# A nanobody against a Pseudomonas DUF7693 protein, substitution by substitution

The starting design is a nanobody that lies across a loop and neighbouring helices of a DUF7693 domain-containing protein from Pseudomonas, using framework residues as well as all three CDRs.

Target sequence: MTALLTARDVCQRLREAALGVLMFNRSETPADTGLVAVDIEGWRLLLDVEGGRLHHCEQCRCPDGREWHFNSRYGTDPVNLLSTWELAQIENLLKH

Starting nanobody: EVQLVESGGGLVQAGGSLRLSCVASGITLEDNVLAWYRQPPGNERDWVATIVDDETYYADSVKGRFTVSRDNAKNTLYLQMNSLEPEDTATYYCWDVGTRIWGQGTLVTVSS

Residues are numbered sequentially along each chain, not by an antibody scheme. All the structures and binding effects described here are computed predictions, with no bench measurement behind them.

At the centre of the site is the target's stretch from Leu19 to Met23. The binder's Tyr37 and Thr50 hydrogen bond to its backbone, while Val33, Trp47, Tyr57, Val97 and Trp102 rest against it. Alongside runs a target helix, whose Trp85 meets the binder's Val33 and Val52. Further along, CDR3 reaches the target's Asn92, Leu93, His96 and Phe24.

## Round 1: V52I

The binder's Val52, in CDR2, leans on the target's Trp85, and isoleucine adds one carbon to it. The variant is predicted to bind more weakly than the start. It has no reliable docking position, so its contacts cannot be read, but a longer branched side chain may sit awkwardly against the indole.

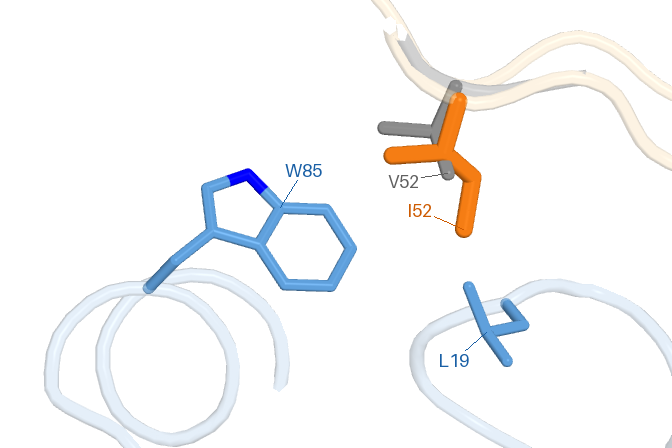
V52I overlaid on the earlier pose near target Leu19 and Trp85, with the old side chain gray, the new one orange and target residues blue. Dashes in these pictures mark polar contacts in a single prediction; the description keeps to bonds found in a majority of the models.

## Round 2: A35E

Ala35, in the binder's CDR1, only grazes the target's Gly20. With glutamate there, the design is predicted to bind more weakly, and its placement becomes uncertain. A carboxylate is probably hard to accommodate so close to an uncharged loop, where it would shed water without gaining a partner.

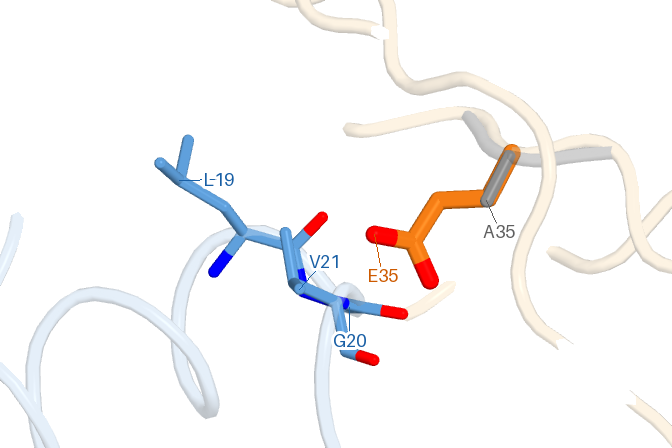
A35E overlaid on the earlier pose beside target Leu19, Gly20 and Val21.

## Round 3: A35R + Y57F + G98P

Here the binder changes at Ala35, beside target Gly20; at Tyr57, which rests on target Leu19; and at Gly98, whose backbone hydrogen bonds to target Asn92. Predicted binding is far weaker, with no dependable pose. Arginine could crowd the loop, and proline restricts the backbone and removes its NH, but the three effects cannot be separated.

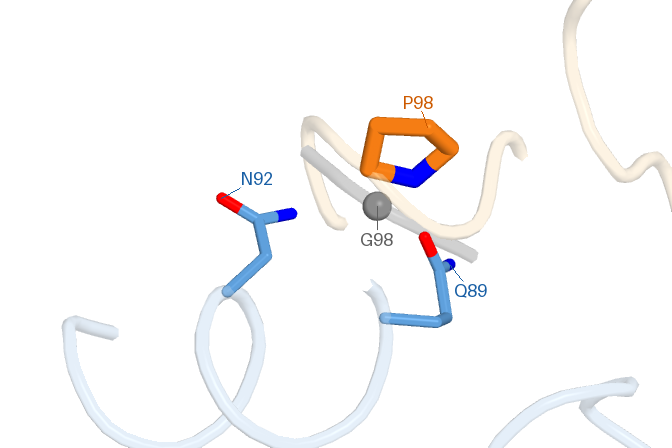
G98P overlaid on the earlier pose near target Gln89 and Asn92.

## Round 4: G98N

The binder's Gly98, in CDR3, holds target Asn92 through its backbone alone. Given an asparagine, the design is predicted to bind far more tightly and becomes the running best. Asn98 keeps that backbone bond and adds a side-chain hydrogen bond to target Gln89. The gain likely comes from a short amide reaching a polar partner one helical turn from the existing anchor.

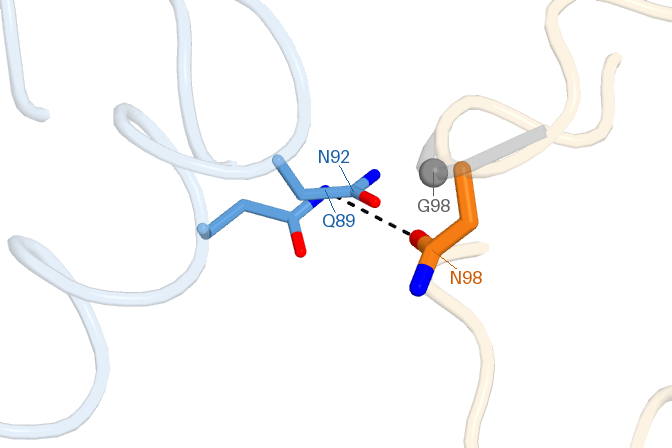
G98N with target Gln89 and Asn92.

## Round 5: V33I + N98R + R100G

In the running best, Val33 touches target Leu19 and Trp85, and Asn98 bonds to Gln89 and Asn92. The binder's Arg100 lies against target His96 and bonds to the backbone of Phe24 and Leu93. Replacing all three is predicted to weaken binding greatly, and no clear pose emerges. Giving up two hydrogen-bonding side chains in CDR3 is a plausible cause, though the larger residue at 33 may contribute.

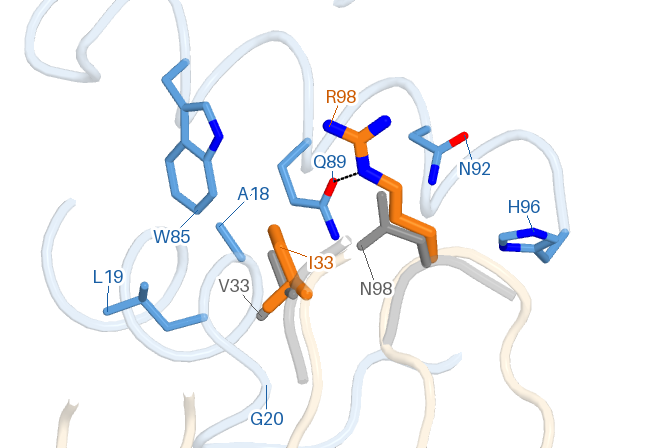
V33I and N98R among target Leu19, Trp85, Gln89 and Asn92.

## Round 6: V52L + Y57F + V97M

The binder's Val52, Tyr57 and Val97 lie against target Trp85, Leu19 and Gly20, respectively, and all receive nonpolar replacements. The combination is predicted to bind much more weakly. With the docking uncertain, no single substitution can be blamed, but hydrophobic character alone is evidently not enough.

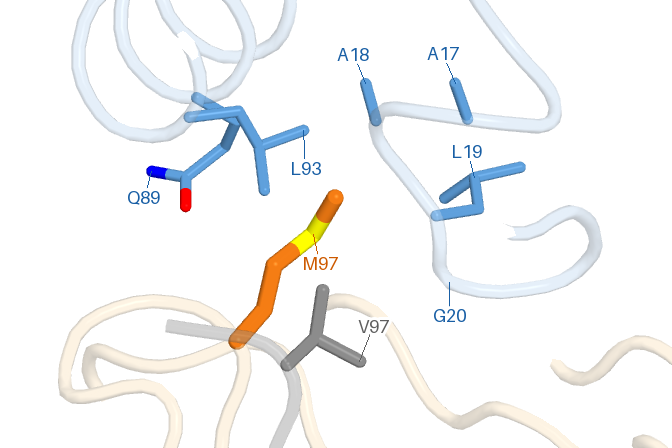
V97M near target Ala18, Leu19, Gly20 and Leu93.

## Round 7: Y57D

Aspartate replaces the CDR2 ring that covers target Leu19. Predicted binding is about the same, and the running best stays. The nanobody adopts a different pose, however, with Asp57 near the like charge of target Glu86. These contacts do not explain the even result, and they do not show that aspartate suits the original pose.

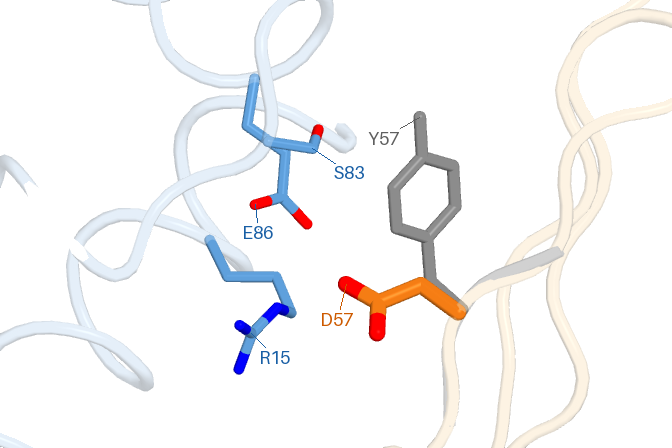
Y57D near target Arg15, Ser83 and Glu86, with the old binder overlaid on the new pose.

## Round 8: V33Q + T50I + W95F

The binder's Val33 contacts target Leu19 and Trp85. Its Thr50 both touches Leu19 and bonds to that residue's backbone, and its Trp95 rests on target Met23. With all three changed, the design is predicted to bind far more weakly and cannot be placed with confidence. A polar group enters a greasy contact, a hydroxyl disappears and a ring shrinks, any of which could matter.

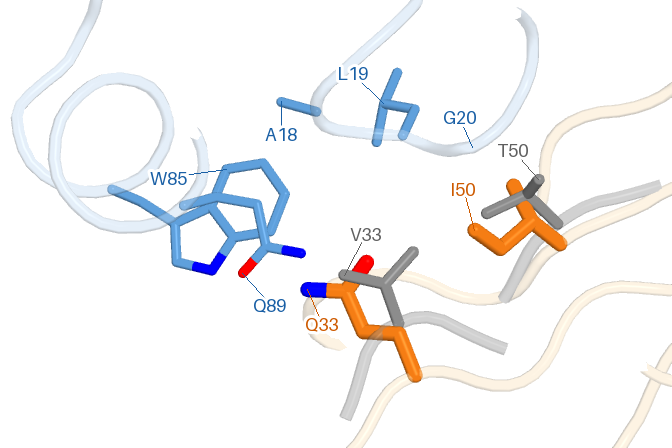
V33Q and T50I overlaid on the earlier pose near target Leu19, Gly20 and Trp85.

## Round 9: T50V

Valine keeps the shape of the binder's Thr50 but puts a methyl in place of the hydroxyl that bonds to the backbone of target Leu19. The result is a large drop in predicted binding, without a settled pose. Because size hardly changes, the missing hydrogen bond is the likeliest cause.

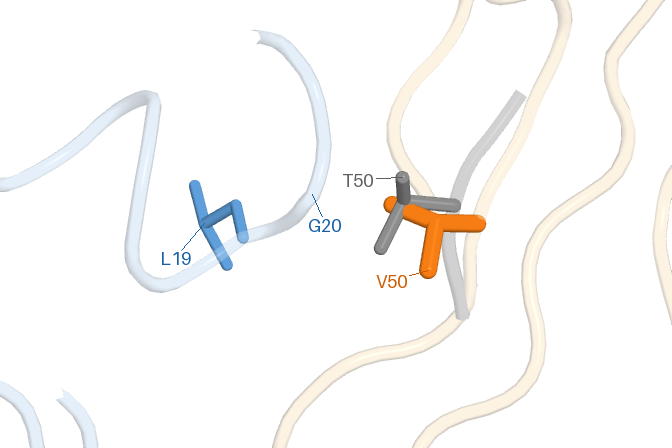
T50V overlaid on the earlier pose beside target Leu19 and Gly20.

## Round 10: T50L

The same threonine, held against target Leu19, now becomes the larger leucine. This design too is predicted to bind far more weakly, and its docking is unresolved. Extra nonpolar surface apparently cannot make up for leaving a target backbone group without its partner.

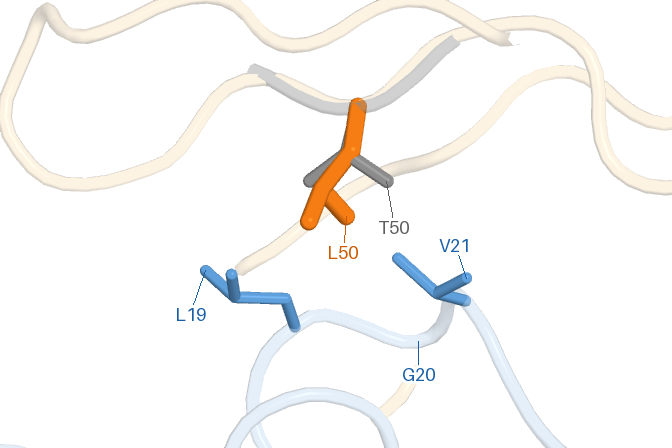
T50L overlaid on the earlier pose beside target Leu19, Gly20 and Val21.

## Round 11: Y57P

Proline takes the place of the binder's Tyr57 over target Leu19. The variant is predicted to bind more weakly. Pro57 only brushes Leu19, and the binder's Val33 loses its contact with that residue too, although Trp95 picks up target Gly20. In this pose, uncovering the leucine seems to cost more than the new contact returns.

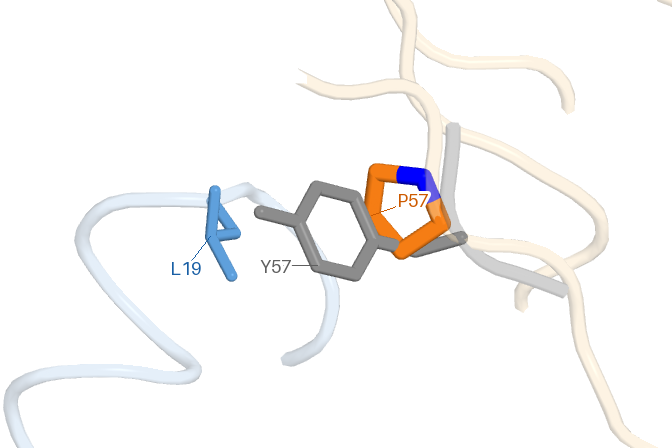
Y57P beside target Leu19.

## Round 12: N98T

The binder's Asn98, bonded to target Gln89 and Asn92, is exchanged for another small polar residue. Binding is predicted to be weaker. Thr98 makes only glancing contact with target Gln89, Asn92 and His96, and both hydrogen bonds are gone. The position probably needs the reach and geometry of the amide, beyond mere polarity.

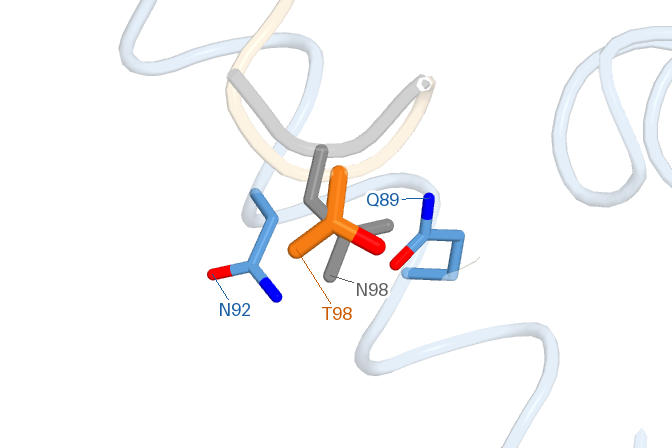
N98T with target Gln89 and Asn92.

## Round 13: V97E

Val97, in the binder's CDR3, sits against target Gly20. Glutamate here is predicted to bind much more weakly and gives no trustworthy pose. Glycine lets a neighbour come right up to the backbone, so this is likely a tight, poorly hydrated spot for a long charged side chain.

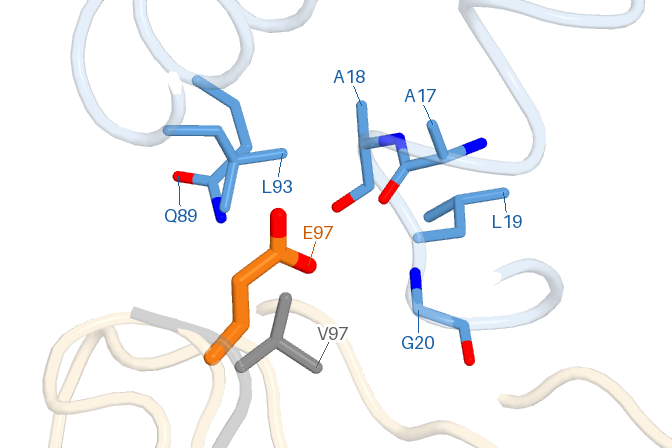
V97E overlaid on the earlier pose near target Ala18, Leu19, Gly20 and Leu93.

## Round 14: V52H

Histidine replaces the binder's Val52 against target Trp85. The design is predicted to bind more tightly and takes over as the running best, carrying Asn98 with it. His52 touches the same tryptophan and gains no new partner. A flat imidazole may suit the indole better than a branched aliphatic group does, which would also fit the result with isoleucine.

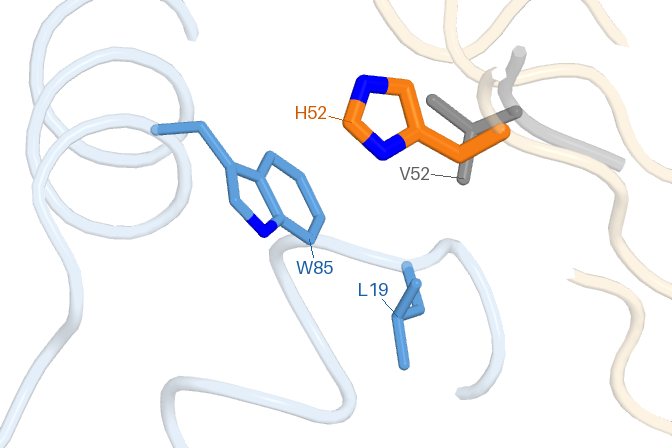
V52H with target Leu19 and Trp85.

## Round 15: R100K

The binder's Arg100 bonds to the backbone of target Phe24 and Leu93 and lies against His96. With lysine, predicted binding is essentially unchanged, so the substitution is not kept. Lys100 bonds to the backbone of Leu93 and His96 and rests against both. Either long, basic side chain seems able to find backbone carbonyls here.

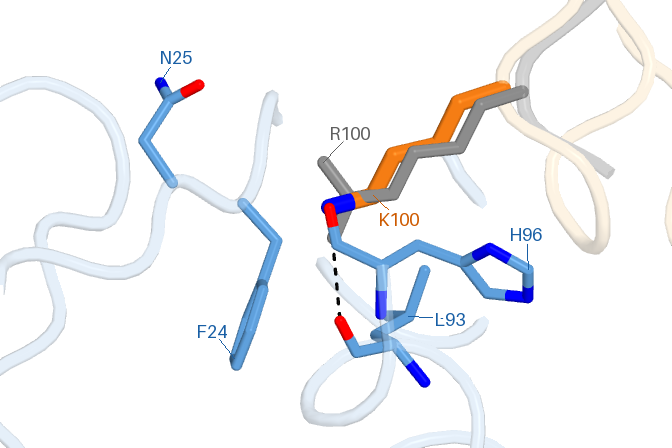
R100K with target Phe24, Asn25, Leu93 and His96.

## Round 16: T50I

Isoleucine, tried earlier in a combination, now replaces the binder's Thr50 on its own, at the bond to the backbone of target Leu19. The variant is predicted to bind far more weakly, with no convincing placement. Three nonpolar replacements now agree, pointing to the hydroxyl, and this substitution alone could account for the loss in round 8.

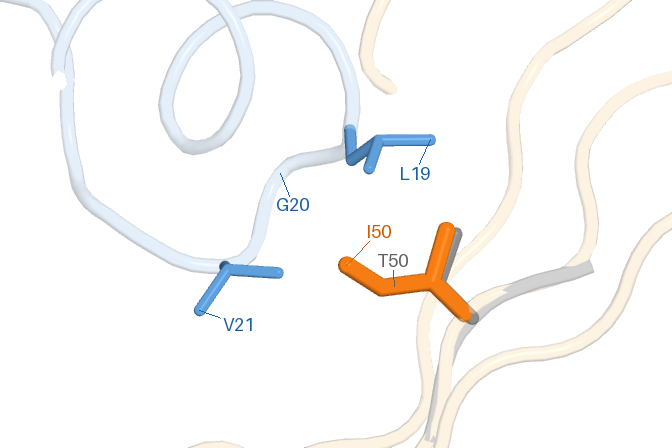
T50I overlaid on the earlier pose beside target Leu19, Gly20 and Val21.

## Round 17: D53E + T99N + R100K

The binder's Asp53 and Thr99 make no lasting contact with the target, while Arg100 engages target Phe24, Leu93 and His96. Together the substitutions are predicted to tighten binding, and all three enter the running best. Glu53 and Asn99 still have no steady partner. Lys100 bonds to the backbone of Phe24 and Leu93 and lies against Leu93 and His96. Since lysine alone made no clear difference, the contacts leave the gain unexplained; an indirect effect on the binder's loops is possible.

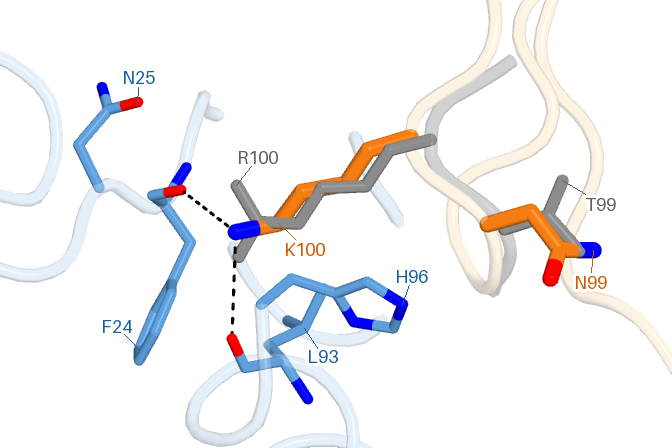
R100K and T99N near target Phe24, Asn25, Leu93 and His96.

## Round 18: A35L + T50I + N98L

The binder's Ala35 has no steady contact at this stage, Thr50 bonds to the backbone of target Leu19, and Asn98 bonds to target Gln89 and Asn92. With large aliphatic residues at all three, the design is predicted to bind much more weakly and lacks a reliable pose. T50I was costly by itself, so the effect of the two leucines cannot be judged.

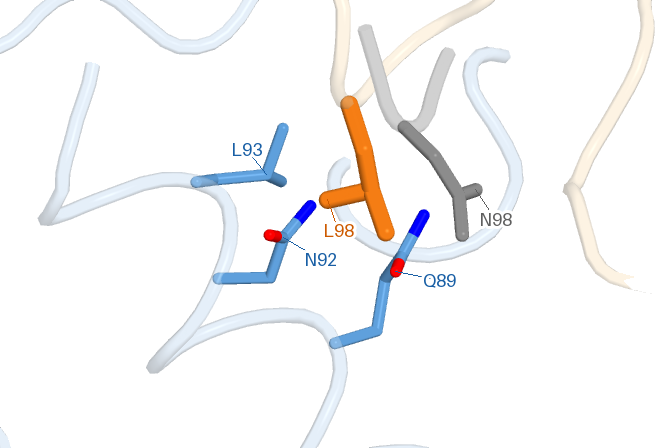
N98L overlaid on the earlier pose near target Gln89, Asn92 and Leu93.

## The final design

The best design overall comes from round 17 and carries V52H + D53E + G98N + T99N + R100K. It is predicted to bind far more tightly than the start, with a confidently modelled interface.

Final nanobody: EVQLVESGGGLVQAGGSLRLSCVASGITLEDNVLAWYRQPPGNERDWVATIHEDETYYADSVKGRFTVSRDNAKNTLYLQMNSLEPEDTATYYCWDVNNKIWGQGTLVTVSS

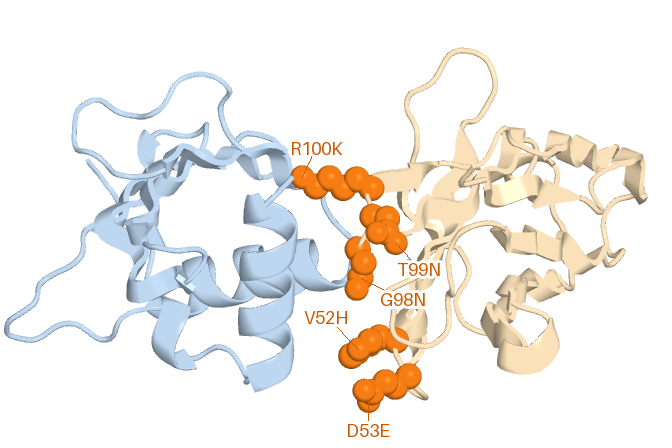
The whole final complex, with the target pale blue, the binder pale orange and the side chains that differ from the start as orange spheres.

## What this target wants from a binder

Along the target's Leu19 to Met23, the predictions favor hydrogen bonds to the backbone, surrounded by close nonpolar contact. The binder's Thr50 is the clearest requirement, since every replacement tried lacks its hydroxyl and sharply weakens predicted binding. Val33 and Tyr57 cover target Leu19, Val97 meets Gly20, and Trp95 rests on Met23. The framework's Tyr37, Trp47 and Trp102 complete this patch, though none was varied.

Along the target's helix and the chain end beyond it, the predictions favor a flat histidine ring at binder position 52 against Trp85, and an asparagine at 98 that bonds to both Gln89 and Asn92. At binder position 100, arginine and lysine serve about equally in reaching the backbone around target Leu93.

The predictions argue against nonpolar residues at binder position 50, glutamate at 35 or 97 beside target Gly20, isoleucine at 52, proline at 57 and threonine at 98. Even conservative-looking exchanges can be costly here, so each side chain is best chosen for its shape and for the particular target group it can reach.